# Antibody Fv variants against glutaredoxin 1

Target, glutaredoxin 1: MDATIYTKENCVFCTRAKAVLEPYNPKILKLDEDFNREQFFEVFPTAKTFPQIIINGEKIGGFTELEQWMAFNKPDDSF

Starting Fv, numbered sequentially along each chain: VH: EVQLLESGGGLVQPGGSLRLSCAASGFTLSSYSMAWVRQAPGKGLEWVSLLERIGGYTYYADSVKGRFTISRDNSKNTLFLQMNRLRVEDTAVYFCVREPIGYPGVFDLWGRGTLVTVSS VL: DIQMTQSPSTLSASVGDRVTMTCRASQTVYDYLAWYQQKPGKAPKLLIYQASSLQSGIPSRFSGSGSGTEFTLTISSLQPDDVATYYCQQSDSSFTFGLGTKVEIK

Folding the sequences together gives this model.
């Protein structure tokens, strides 16, 4: 799985997204280090929030959409 | 019916410890991220801690970091808050809360709360 | 840290009035904004999530609007059952609640 997370400083949902995706070694990009707000809106013109997540080349959205995506695409880990 | 029921509150001296419990019924607690929110008497609401459903990661407000520990026992369907080195400013009603799947960042299910009083 | 400022702190209105209260964030919280109702001696109840989405079971007289730094909760026709304190809460950076707006019937 190829995952990229667009993050910013002091962002609890960014930290939660990194934790959820940690087993897949995601690429972490950080605002004002790896991109600026103009570049961010060029990639995500309708984005309202951080983080923004790309999985296998597809923009899936923020943390809300990540949780939904994991529920459909990850094997059930409940025991 | 889904519900959360807190227990373990009481009177404790500064520097003391308490362990709060939150029994979940009507749903599987481990399927949700769970949190604690507190309210000092006559005051507003303050988030305390969150336990992530995926991976068991924990998060704390700066005011309690290093003193409080959130945990769960899935076999008992119960959430816990271990509170150590309590201070007078920790006096509050403590609510156990559930974060919904699909729209995180809010709390859609609240317990009735349990009062913790930290006083000499 | 994000500061959440609610105004007014107390709001008095008559039954049937349209009431509006505001919540301002010290920096953008995008649409990560919720509203809760709390009656005395009770736990808070979620009214609005994602700035404008009405929670299931909440009367349609409640509505939320705004984005970024400025948010509004509106009660289109105030009812006696709506006497409560209303809290906004951001979740962009941690979880921060405003200090509340107390709504009273005059």
């Amino acid at each position: 799985m190829d995952a990229t997370i667009y993050t910013k400083e002091n962002c609890v949902f960014c930290t939660r997204a990194k934790a959820v995706l940690e087993p897949y070694n995601p690429k972490i990009l950080k605002l004002d280090e790896d991109f600026n707000r103009e570049q961010f809106f060029e990639v995500f013109p309708t984005a309202k929030t951080f983080p923004q997540i790309i999985i296998n080349g597809e923009k899936i959205g923020g943390f809300t959409e990540l949780e939904q995506w994991m529920a459909f695409n990850k094997p059930d880990d409940s025991f | 019916e889904v519900q959360l029921l807190e227990s373990g509150g009481g009177l404790v001296q500064p520097g003391g410890s308490l362990r709060l419990s939150c029994a979940a019924s009507g749903f599987t607690l481990s399927s949700y991220s769970m949190a604690w929110v507190r309210q000092a008497p006559g005051k507003g609401l303050e988030w305390v801690s969150l336990l992530e459903r995926i991976g068991g990661y924990t998060y704390y407000a700066d005011s309690v970091k290093g003193r409080f520990t959130i945990s769960r026992d899935n076999s008992k369907n119960t959430l816990f808050l271990q509170m150590n080195r309590l201070r007078v400013e920790d006096t509050a009603v403590y609510f156990c809360v559930r974060e919904p799947i699909g729209y995180p960042g809010v709390f859609d299910l609240w317990g009735r709360g349990t009062l913790v009083t930290v006083s000499s | 840290d994000i500061q959440m400022t609610q105004s007014p702190s107390t709001l008095s209105a008559s039954v049937g009035d349209r009431v509006t209260m505001t919540c301002r964030a010290s920096q953008t919280v995008y649409d990560y904004l919720a509203w809760y109702q709390q009656k005395p001696g009770k736990a808070p109840k979620l009214l609005i999530y994602q700035a404008s989405s009405l929670q299931s079971g909440i009367p349609s007289r409640f509505s939320g609007s705004g984005s970024g730094t400025e948010f509004t909760l509106t009660i289109s026709s105030l009812q006696p059952d709506d006497v409560a304190t209303y809290y906004c809460q951001q979740s962009d950076s941690s979880f921060t609640f405003g200090l509340g707006t107390k709504v009273e019937i005059k």

All structures and effects on binding described here are computed, not measured.

## Variant 1

Light-chain Tyr30 to Asp is paired with light-chain Ser91 to Ala. Tyr30 lies against target Lys8, Lys48, Thr49 and Phe50 and hydrogen-bonds to Arg37, while Ser91 contacts target Phe13. The pair is predicted to be neutral and is not kept. Both new residues only graze the target, but the pose shifts, and new hydrogen bonds to target Gln68 and Thr49 may compensate.

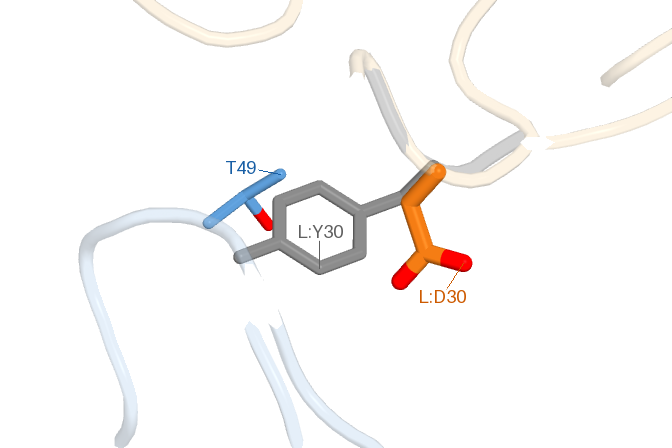
Light-chain Tyr30 to Asp near target Thr49, with the old binder overlaid on the new pose (old side chain gray, new orange, target residues blue). Dashes in these pictures mark polar contacts in a single prediction; the discussion ignores those that don't recur across predictions.

## Variant 2

Heavy-chain Glu52 to Asp accompanies light-chain Tyr30 to Glu. Glu52 forms a salt bridge with target Arg16 but sits near the like-charged Glu67; Tyr30 covers the target patch around Lys48. This variant is a far better predicted binder and becomes the baseline. In a shifted pose, the shorter Asp52 holds Arg16 without crowding Glu67, while Glu30 pairs with Lys48 and hydrogen-bonds to target Thr49. Better charge matching at either site could explain the gain.

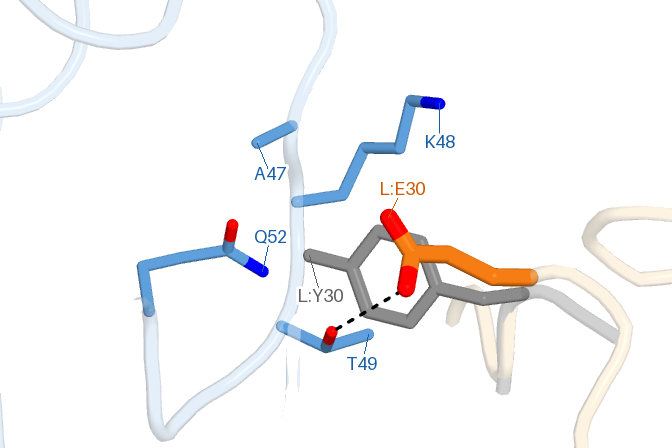
Light-chain Tyr30 to Glu beside target Lys48 and Thr49, with the old binder overlaid on the new pose.

## Variant 3

Heavy-chain Arg53 to Asn replaces a salt-bridge partner of target Glu67, and light-chain Ser94 to Lys alters a residue grazing target Val12 and Phe13. By the model, the variant is far less likely to bind, and it is discarded. No reliable pose emerges, so the cause is uncertain, although a long, charged lysine may fit poorly beside those nonpolar side chains.

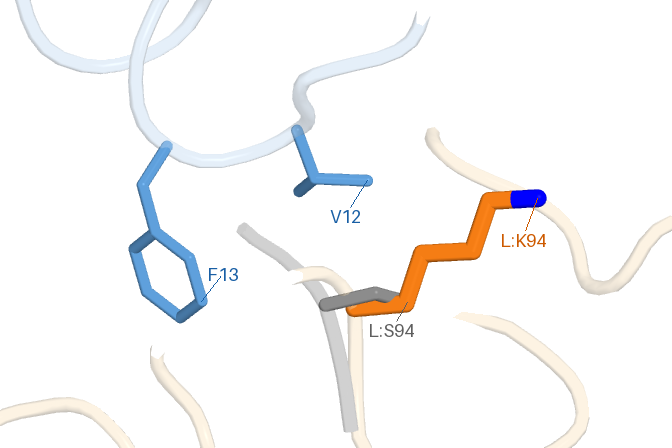
Light-chain Ser94 to Lys near target Val12 and Phe13, with the variant overlaid on the baseline pose.

## Variant 4

The substitutions are heavy-chain Tyr57 to Arg and Tyr103 to Gly. Tyr57 rests on target Ala19, and Tyr103 brushes target Thr64. The variant underperforms in silico, leaving the baseline in place. Arg57 only skims target Thr15 and Ala19, and Gly103 makes no stable contact. A flexible cation probably covers the small, nonpolar alanine less well than a ring, though added flexibility in CDR-H3 could also matter.

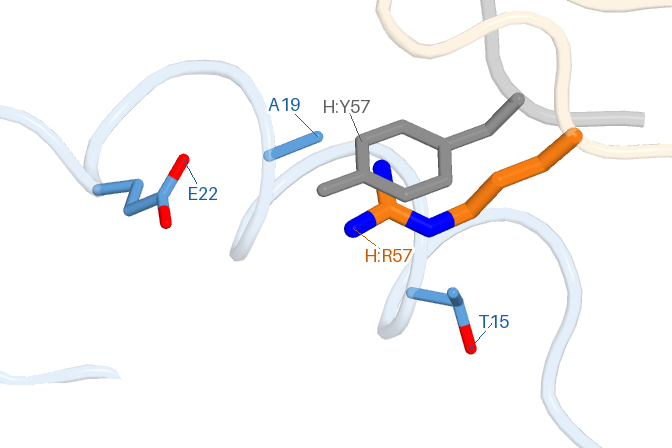
Heavy-chain Tyr57 to Arg near target Thr15, Ala19 and Glu22.

## Variant 5

Heavy-chain Tyr59 to Leu is combined with heavy-chain Gly102 to Ser. Tyr59 spans target Val12, Thr15 and Arg16, and the Gly102 backbone hydrogen-bonds to target Gln68. The combination is predicted to be deleterious and is dropped. Leu59 retains only Arg16, Ser102 loses the hydrogen bond, and the shifted pose separates light-chain Glu30 from its salt bridge to target Lys48. Reduced coverage of the Arg16 helix plausibly contributes.

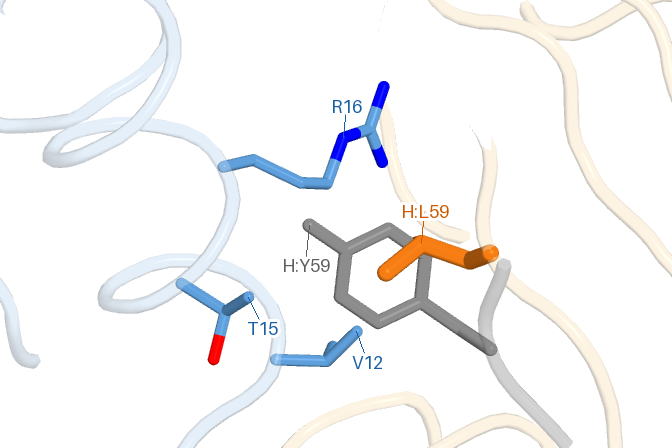
Heavy-chain Tyr59 to Leu facing target Val12, Thr15 and Arg16.

## Variant 6

Here heavy-chain Pro104 to Gln joins light-chain Tyr32 to Asn. Pro104 nestles against target Phe63, Thr64 and Glu67, while Tyr32 hydrogen-bonds to target Glu65. The result is a much poorer predicted binder and is not retained. Gln104 reaches target Phe13 and Phe63 and hydrogen-bonds to Thr64, but Asn32 hardly meets the target, and the pose moves. The new hydrogen bonding may not repay the loss of a rigid, nonpolar ring among aromatic residues.

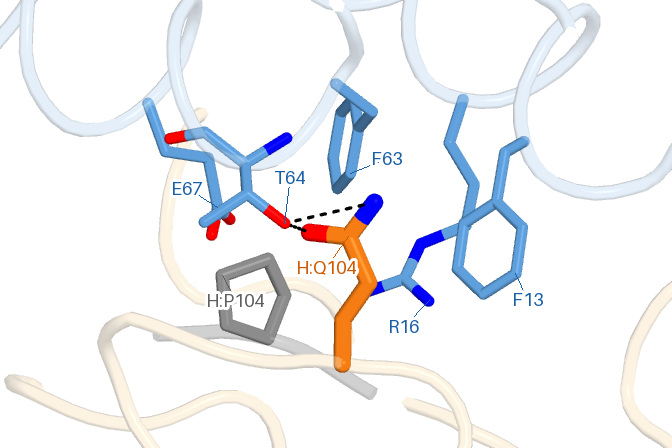
Heavy-chain Pro104 to Gln among target Phe13, Phe63, Thr64 and Glu67.

## Variant 7

Heavy-chain Gly102 to Asp and Pro104 to Gly both alter CDR-H3, where Gly102 bonds through its backbone to target Gln68 and Pro104 contacts target Phe63, Thr64 and Glu67. The model makes this variant less likely to bind, so the baseline stands. In the displaced pose, both new residues merely brush the target. Glycine probably leaves the proline's space unfilled and loosens the loop.

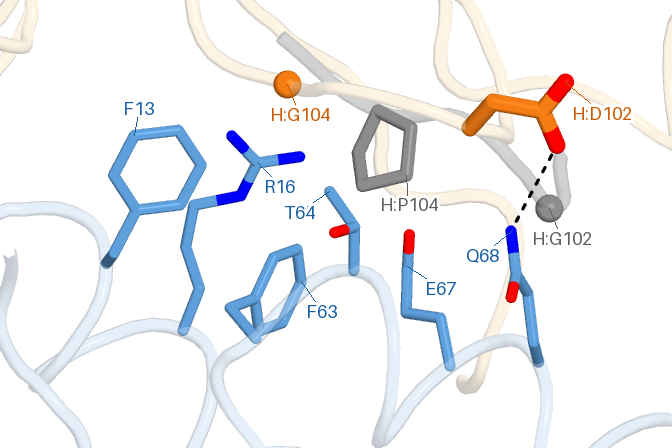
Heavy-chain Pro104 to Gly and Gly102 to Asp near target Phe13, Phe63, Thr64 and Gln68.

## Variant 8

Heavy-chain Asp52 to Ser and light-chain Glu30 to Tyr replace the salt-bridge partners of target Arg16 and Lys48, respectively. In silico, the variant underperforms by a wide margin and is set aside. The model finds no dependable pose. Removing both acids plausibly weakens attraction to these basic residues, but their separate contributions are unresolved.

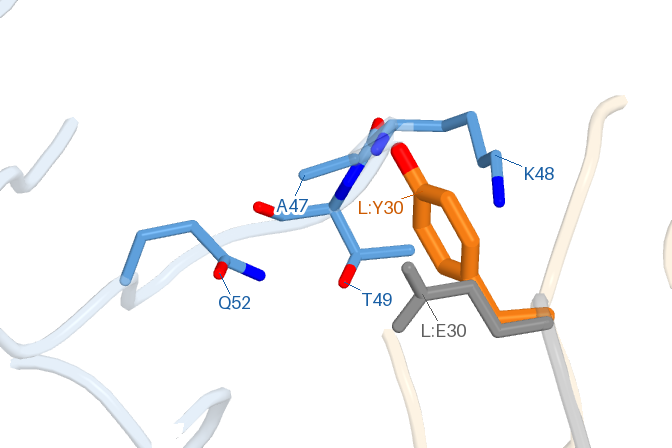
Light-chain Glu30 to Tyr near target Lys48 and Thr49, with the variant overlaid on the baseline pose.

## Variant 9

Heavy-chain Gly102 to Thr comes with light-chain Asp92 to Glu. Gly102 provides the backbone bond to target Gln68, and Asp92 lies against target Thr49. A poorer predicted binder results, and neither substitution is kept. As the pose shifts, Glu92 gains a salt bridge with target Lys8 and a backbone hydrogen bond with Val12. Thr102 barely reaches Gln68, however, and packing on target Lys48 is lost. These mixed changes do not clearly explain the outcome.

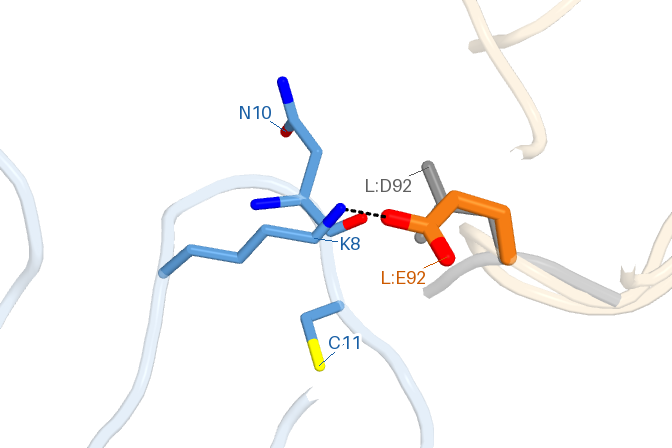
Light-chain Asp92 to Glu near target Lys8, Asn10 and Cys11, with the old binder overlaid on the new pose.

## Variant 10

Light-chain Glu30 to Tyr is tested with light-chain Phe95 to Ser. Glu30 engages target Lys48 and Thr49, and Phe95 sits against target Phe13. Together they are predicted to be strongly deleterious and are rejected. Tyr30 still touches both partners but forms neither the salt bridge nor the hydrogen bond, and Ser95 has no lasting contact. Lost charge pairing and lost aromatic packing may both contribute.

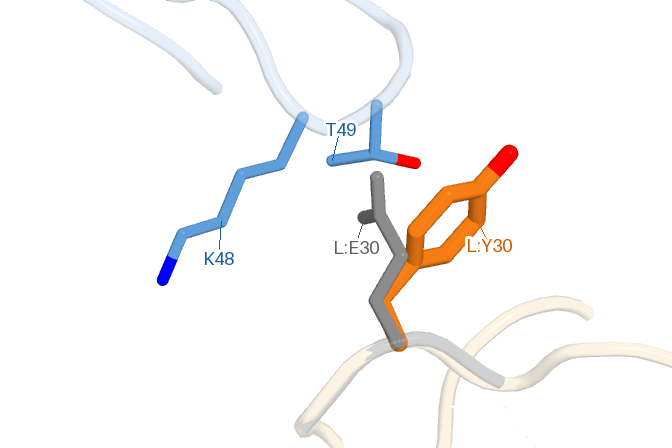
Light-chain Glu30 to Tyr beside target Lys48 and Thr49, with the old binder overlaid on the new pose.

## Variant 11

Heavy-chain Gly102 to Gln and light-chain Tyr32 to Leu change residues that hydrogen-bond to target Gln68 and Glu65, respectively. The variant outperforms the baseline in silico and replaces it. Gln102 makes only glancing contact, whereas Leu32 settles against target Phe13 and Thr49. The pose shifts, with light-chain Glu30 and Asp92 now both pairing with target Lys8. Nonpolar contact with Phe13 is a plausible source of the gain, though leucine is not tested alone.

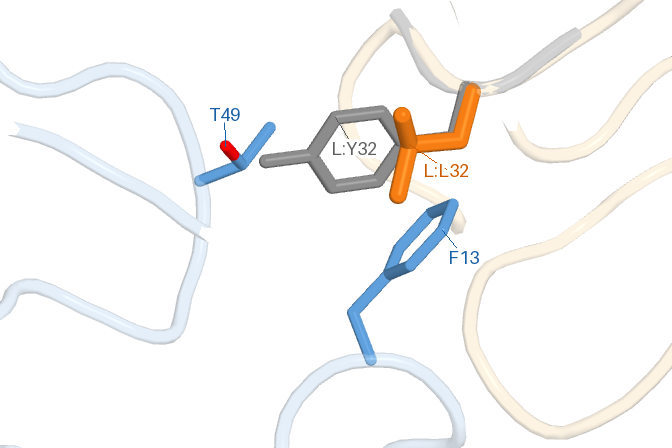
Light-chain Tyr32 to Leu beside target Phe13 and Thr49, with the old binder overlaid on the new pose.

## Variant 12

Heavy-chain Tyr59 to Ser is paired with light-chain Asp92 to Glu. Tyr59 leans on target Arg16; Asp92 has a salt bridge with target Lys8 and a backbone hydrogen bond with Val12. The variant is much less likely to bind, by the model, and is not adopted. Glu92 preserves both interactions, while Ser59 loses steady contact. The missing ring, which can shield the long arginine side chain, is therefore the likelier cause.

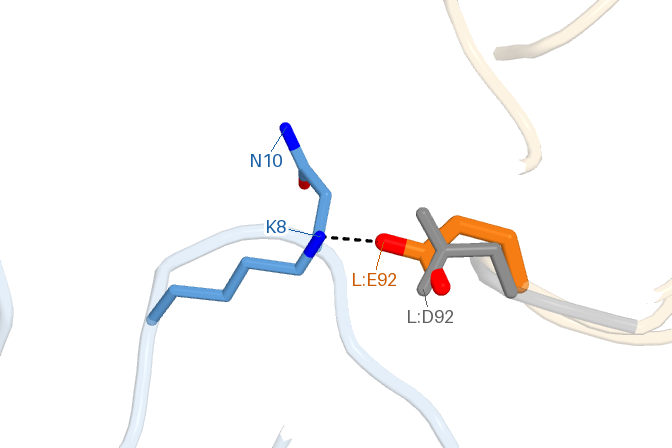
Light-chain Asp92 to Glu near target Lys8 and Asn10.

## Variant 13

Heavy-chain Arg53 to His and Ile54 to Trp alter neighbors in CDR-H2. Both old residues contact target Glu67, with Arg53 forming a salt bridge and Ile54 also touching target Val20. The pair is predicted to be deleterious, and the baseline is unchanged. Trp54 spreads across target Val20, Met70, Ala71, Asp77 and Ser78, but His53 only skims Glu67. The broader coverage may not offset that weakened contact, or tryptophan may itself be too bulky.

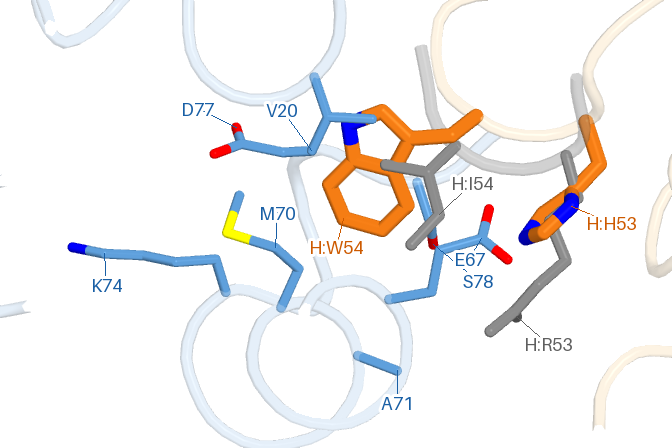
Heavy-chain Ile54 to Trp and Arg53 to His near target Val20, Glu67, Met70 and Ala71.

## Variant 14

Heavy-chain Arg53 to Gln and light-chain Glu30 to Tyr replace residues forming salt bridges with target Glu67 and Lys8, respectively. This is a far poorer predicted binder and is discarded. Gln53 scarcely reaches Glu67, and Tyr30 rests on target Lys8 and Thr49 without charge pairing. Each return to Tyr30 has fared badly, suggesting a preference for the acid, although another substitution accompanies it every time.

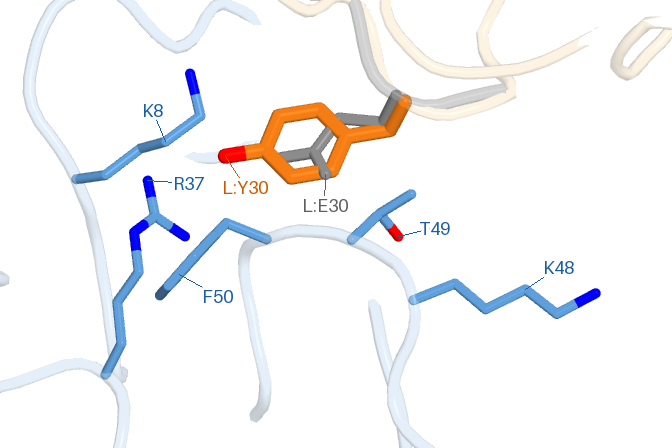
Light-chain Glu30 to Tyr near target Lys8, Arg37, Lys48 and Thr49.

## Variant 15

Heavy-chain Arg53 to Tyr is combined with light-chain Ser93 to Thr. Arg53 lies along target Glu67 and pairs with its charge, while Ser93 contacts target Asn10. The combination is predicted to be beneficial and becomes the baseline. Tyr53 keeps the packing on Glu67 without a salt bridge, Thr93 stays on Asn10, and heavy-chain Ile54 gains target Met70 and Ala71. Close packing may thus matter more than charge at position 53, though threonine could share the credit.

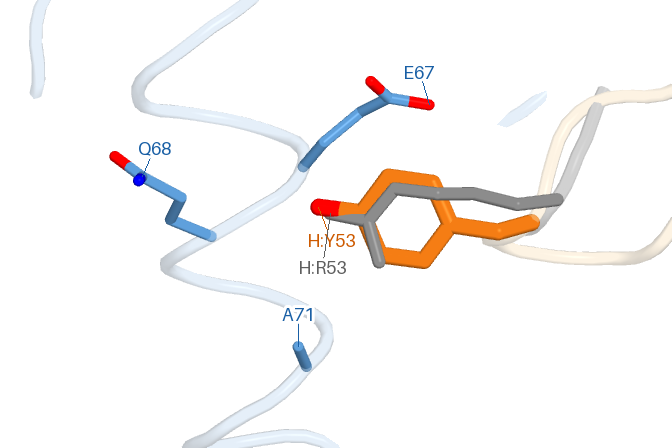
Heavy-chain Arg53 to Tyr beside target Glu67, Gln68 and Ala71.

## Variant 16

The substitutions are heavy-chain Tyr57 to Ser and Tyr59 to Asn. Tyr57 covers target Ala19 and Val20 and hydrogen-bonds to the Ala19 backbone; Tyr59 lies on target Arg16. The variant underperforms in silico and is not kept. Both small polar residues only graze the helix, and heavy-chain Pro104 loses target Phe63. They probably lack the reach and surface area of the rings.

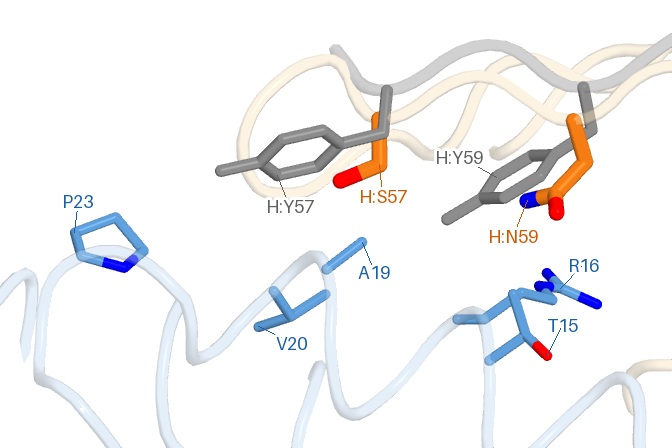
Heavy-chain Tyr57 to Ser and Tyr59 to Asn along target Thr15, Arg16, Ala19 and Val20.

## Final design and target preferences

Variant 15 is the best overall, with a confidently modelled interface and far better predicted binding than the starting Fv. It carries heavy-chain Glu52 to Asp, Arg53 to Tyr and Gly102 to Gln, plus light-chain Tyr30 to Glu, Tyr32 to Leu and Ser93 to Thr.

Final sequence: VH: EVQLLESGGGLVQPGGSLRLSCAASGFTLSSYSMAWVRQAPGKGLEWVSLLDYIGGYTYYADSVKGRFTISRDNSKNTLFLQMNRLRVEDTAVYFCVREPIQYPGVFDLWGRGTLVTVSS VL: DIQMTQSPSTLSASVGDRVTMTCRASQTVEDLLAWYQQKPGKAPKLLIYQASSLQSGIPSRFSGSGSGTEFTLTISSLQPDDVATYYCQQSDTSFTFGLGTKVEIK

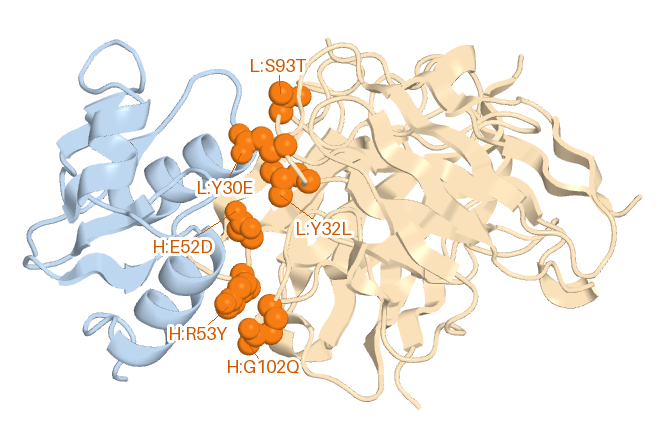
The final complex, with the target pale blue, the binder pale orange and side chains differing from the start as orange spheres.

Because substitutions come in pairs, preferences at single positions are inferences. The predictions favor acids facing the target's basic residues: heavy-chain Asp52 and Glu99 at Arg16, and light-chain Glu30 and Asp92 at Lys8. They also favor aromatic or nonpolar cover elsewhere. Heavy-chain Tyr57 and Tyr59 line the target's Arg16 to Val20 helix, heavy-chain Tyr53 and Ile54 meet target Glu67, Met70 and Ala71, and heavy-chain Pro104 and light-chain Leu32 contact target Phe13.

The predictions disfavor neutralizing the acids at heavy-chain 52 and light-chain 30, replacing the rings at heavy-chain 57, 59 and 104 or light-chain 95, and placing side chains at heavy-chain 53 that fail to pack against target Glu67.